How can a small protein grip a site where greasy helical side chains lie beside loops lined with polar groups? It must cover the first closely without leaving the second short of hydrogen bonds. That is the challenge a YqcC-like domain-containing protein sets for a 72-residue helical minibinder.

Target sequence: MYQQTQAYLNQLSALLKKHEMWQSTPIEAHKLQSQVPFCHDTMAFDQWLQFVFIETIQQLITLEQPLPRNFAIAPMAEMFLVGKAGAEHVIALLSELDAFLGEAND

Starting binder: SYLIDVLRRQFRFELEVFGKFGGLDKRIKSYQELLEEFLKKLGEKDEKKIDKDKKELKKALEEVYKEEAKKQ

All structures and binding changes here come from a predictive model, with nothing measured at the bench. Each design modifies the reference, the best binder so far, and its substitutions are kept only if it improves on that reference. Residues belong to the binder unless marked as the target's.

Problem: What does V6P do in the first helix?

Solution: It brings a large predicted gain and becomes the reference. Valine touches target A72, P75 and M76; proline keeps the last two. Meanwhile L3, L7 and R9 pick up target M79, M76 and A72 respectively, and Y2 leaves target P75. Proline is often tolerated near the start of a helix, and here it may reseat its neighbors against the target.

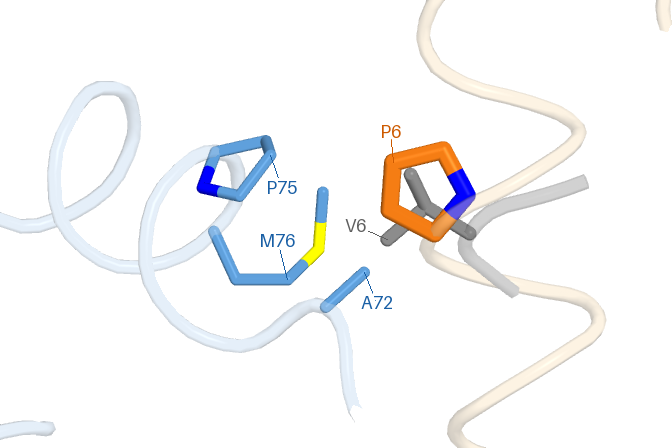
V6P beside target A72, P75 and M76, with the old side chain gray, the new one orange and target residues blue. Dashes in these pictures mark polar contacts in a single prediction; a bond that most other predictions lack is treated as absent in the text.

Problem: How does R9Q, removing a charge one turn along, fare?

Solution: Predicted binding is about the same. Arginine lies against target N70, F71 and A72, while glutamine reaches only the first, suggesting that the extra reach adds little.

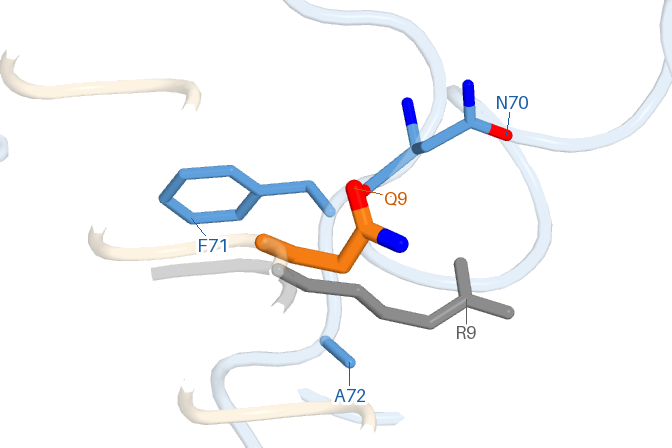
R9Q with target N70, F71 and A72.

Problem: What follows from pairing F18A in the first helix with R27M in the second?

Solution: The design is predicted to bind more weakly. Alanine loses the ring's contacts with target V52 and T56, and methionine loses arginine's faint touch on target Q35. The uncovered nonpolar patch is the likelier cause, though neither substitution is tested alone.

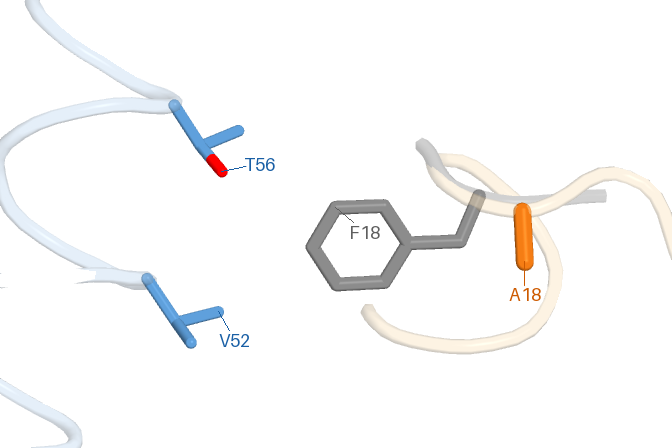
F18A with target V52 and T56.

Problem: What about L3Y with F38M, adding a ring to the first helix and taking one from the second?

Solution: The calculation has no clear preference. Y3 keeps target M79 and adds target P75, which Y2 also regains. M38 covers target M76, M79 and F80 as phenylalanine does. A flexible hydrophobe seems an adequate stand-in on this methionine-rich surface, unless opposing effects cancel.

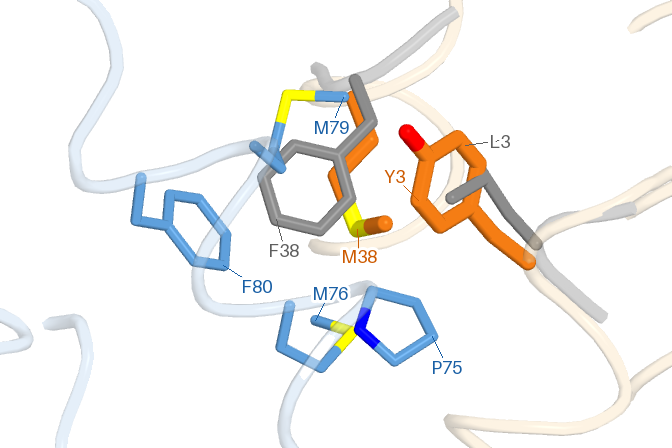
F38M and L3Y with target P75, M76, M79 and F80.

Problem: Where do F18D and R27Y lead?

Solution: To a large predicted loss. Aspartate gives up target V52 and T56, and new contacts from Y27 to target Q35 and V17 to target T56 do not compensate. A carboxylate is costly to strip of water, so it probably suits this patch poorly.

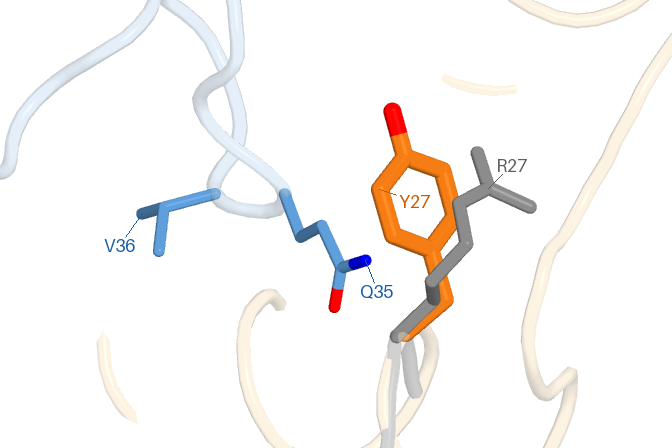
R27Y with target Q35 and V36.

Problem: Suppose P6V is combined with Y31F in the second helix?

Solution: By the model, this design is far less likely to bind. With valine back, L3, L7 and R9 lose their added contacts, while F31 rests on target P37 just as tyrosine does. Undoing the earlier gain plausibly explains the result, which says little about F31.

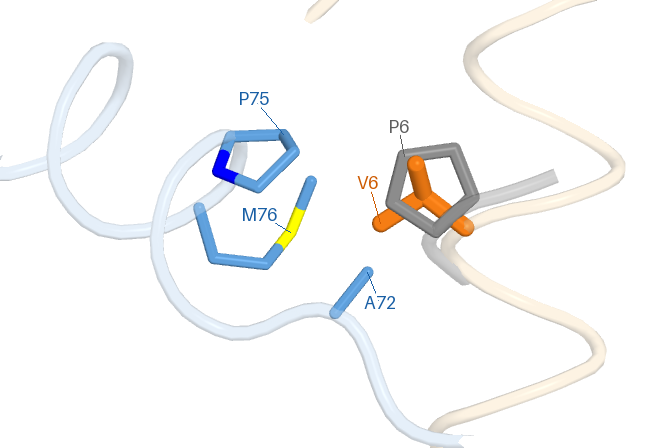
P6V with target A72, P75 and M76.

Problem: How do Y2I, in the opening loop, and R9L compare with the reference?

Solution: The calculation disfavors them. Isoleucine drops a glancing contact with target M79, and leucine keeps target N70 and F71 but loses target A72. Glutamine at position 9 sheds more contact without penalty, so this loop may prefer a polar neighbor, or the cost may lie at position 2.

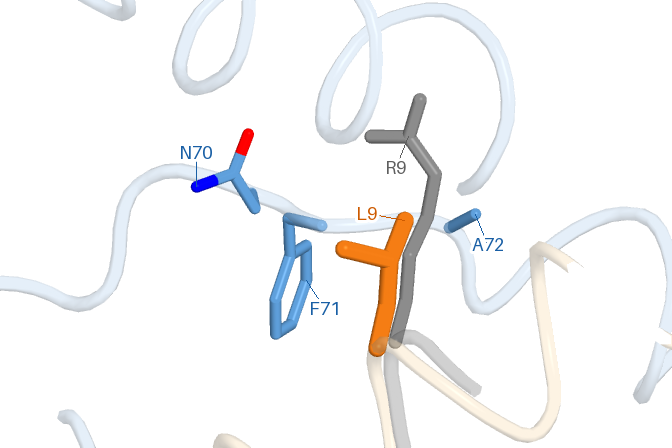
R9L with target N70, F71 and A72.

Problem: What happens when E14Y trades an acid for a ring in the first helix?

Solution: Binding is predicted to weaken. Glutamate grazes target P37 and F38, whereas tyrosine finds no lasting partner, and F18 slips off target V52. The added bulk may disturb packing a turn away.

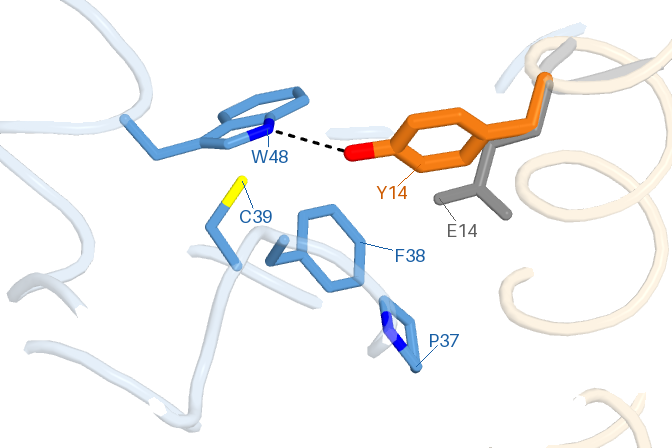
E14Y with target P37, F38, C39 and W48.

Problem: And E14L together with F18S?

Solution: The pair is strongly disfavored by the calculation. Leucine loses the light contact with target P37 and F38, and serine abandons target V52 and T56, although F13 reaches target I57 and V17 reaches target T56. Again a loss accompanies a small or polar residue at 18, pointing to a need for hydrophobic bulk there.

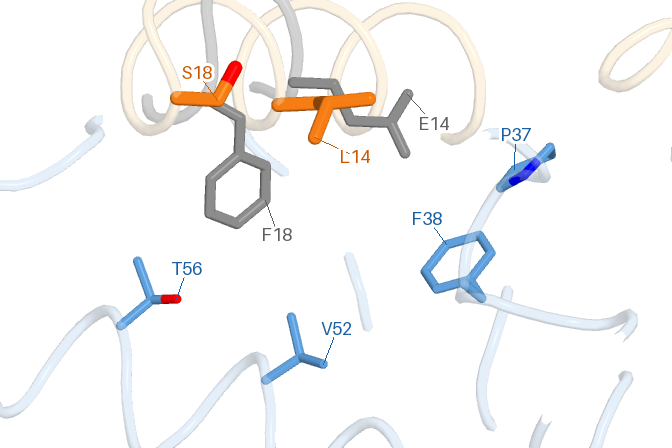
F18S and E14L with target P37, F38, V52 and T56.

Problem: What does Y31I, a branched chain in place of a ring, change?

Solution: It gives a predicted loss. Isoleucine still meets target P37, but L34 no longer does, and a new hydrogen bond from E14 to the backbone of target F38 is not enough to offset the change. Aromatic faces stack well on proline, which may be what isoleucine lacks.

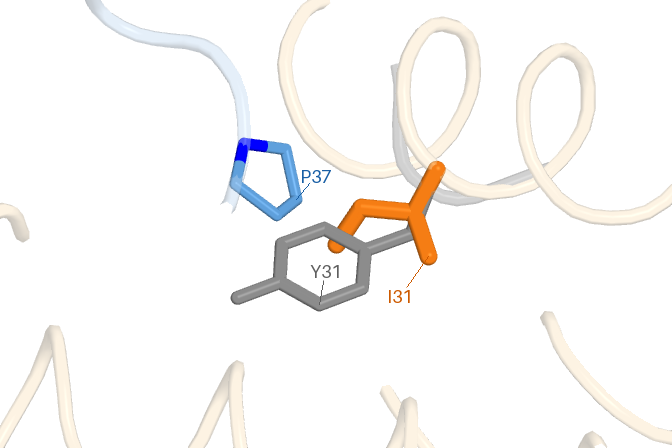
Y31I with target P37.

Problem: What of Y31W with L42M, both in the second helix?

Solution: The model makes this design less likely to bind. W31 stays on target P37 and M42 on target M79. E14 gains its bond to the backbone of target F38, while P6 loses target M76. The larger ring might shift the binder, but the contacts do not settle which substitution is responsible.

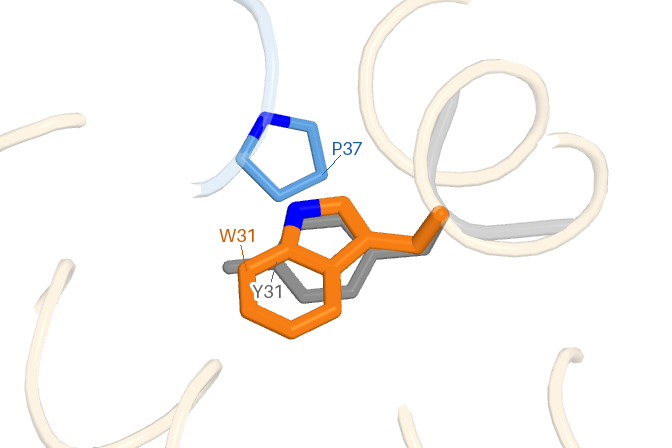
Y31W with target P37.

Problem: How does L7P, right beside P6, play out?

Solution: It is predicted to bind much more weakly. Leucine sits against target M76, which proline only brushes, and L3 loses target M79, though R12 gains target N70. A second proline, deeper in the helix, probably distorts the backbone as well as removing a useful hydrophobe.

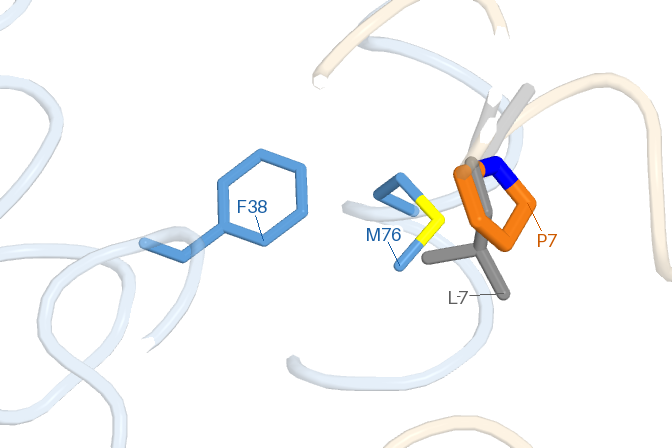
L7P with target F38 and M76.

Problem: What comes of F18L with Y31F?

Solution: The pair is predicted to bind more tightly and joins P6 in the reference. Leucine holds target V52 and T56, and phenylalanine holds target P37. Q10 and F13 now reach target W48, and E14 hydrogen-bonds to the backbone of target F38. Trimmer nonpolar side chains may let the first helix settle closer, but the credit cannot be divided.

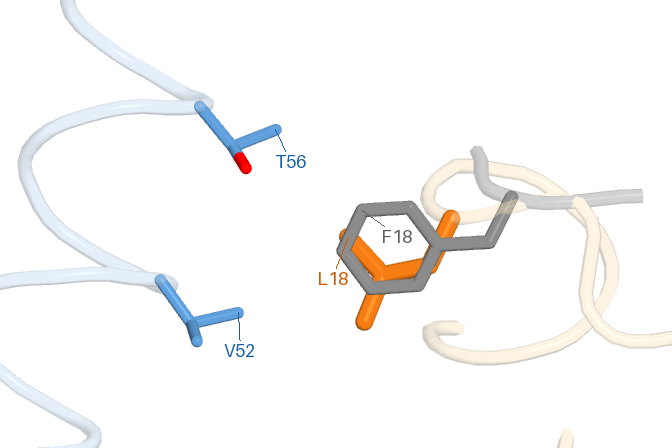
F18L with target V52 and T56.

Problem: What is the effect of K26R and R27D, neighbors in the second helix?

Solution: There is essentially no predicted change. Both original residues skim target Q35; D27 still does, and R26 does not. S30 leaves target V36, while E14 meets target P37, K20 bonds to the backbone of target L32, and the G22 backbone bonds to target Q35. This edge appears to tolerate even a charge reversal.

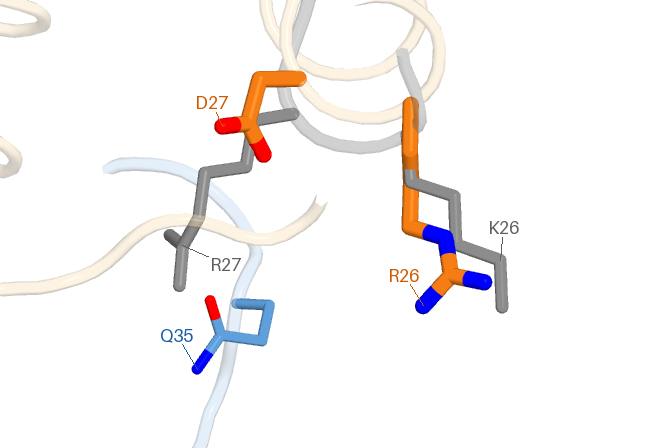
R27D and K26R with target Q35.

Problem: How does S30A, deleting a hydroxyl in the same helix, turn out?

Solution: By the model, it is about as likely to bind as the reference. Either side chain lies against target V36, so the hydroxyl seems dispensable.

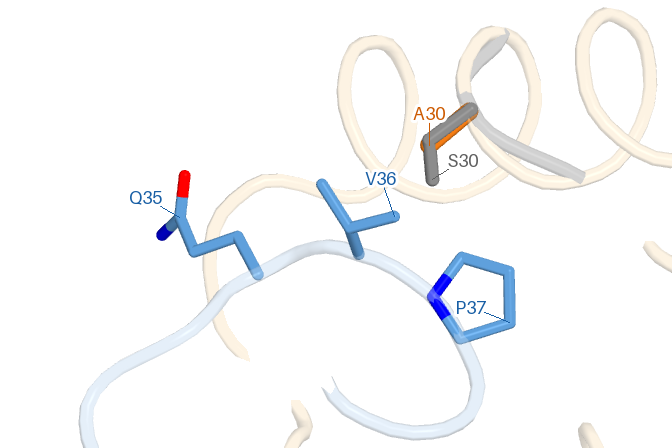
S30A with target Q35, V36 and P37.

Problem: What results from Y2F with E16R, a charge reversal in the first helix?

Solution: The calculation favors the pair, which becomes the reference. E16 has no stable partner, but R16 hydrogen-bonds to the backbone of target D106, and R12 forms a salt bridge with that residue. F2 loses tyrosine's faint contact with target M79. Positive charge near the target's acidic end is the likelier explanation, although E16R is not tested alone.

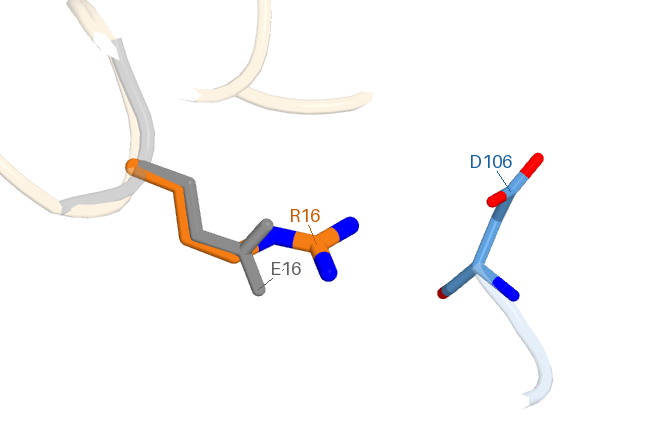
E16R with target D106.

The best design overall carries Y2F, V6P, E16R, F18L and Y31F. It shows a large predicted gain over the start, with a confidently modelled interface.

Final binder: SFLIDPLRRQFRFELRVLGKFGGLDKRIKSFQELLEEFLKKLGEKDEKKIDKDKKELKKALEEVYKEEAKKQ

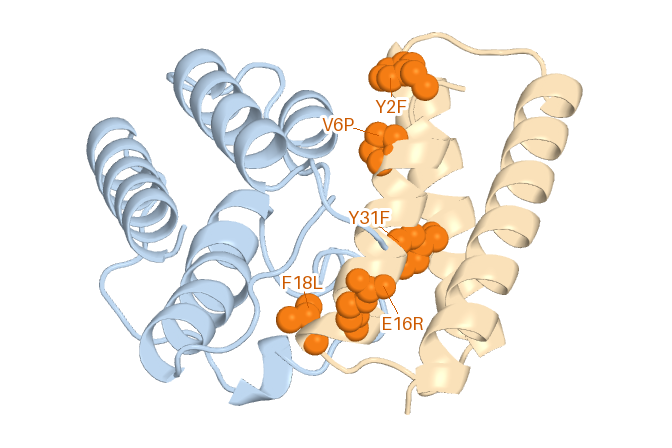
The final complex, with the target pale blue, the binder pale orange and side chains that differ from the start as orange spheres.

What, then, does this target want? The predictions favor nonpolar cover for target P75, M76, M79 and F80, supplied by L3, P6 and L7 from one helix and L34, F38 and L42 from the other. Proline at 6 is the clearest single gain. They also favor a substantial hydrophobe at 18, against target V52 and T56, and a six-membered aromatic ring at 31, against target P37; leucine and phenylalanine are the best pairing tried. Q10 and F13 cover target W48.

Around that core, the favored design offers polar partners: R12 and R16 for target D106, E37 for target H40, and R9, E14, K20 and K41 for the target's backbone. Positions 26, 27 and 30 appear more forgiving. The predictions argue against proline at 7, tyrosine at 14 and isoleucine at 31 and, on the evidence of paired substitutions, against small or polar residues at 18 and possibly tryptophan at 31.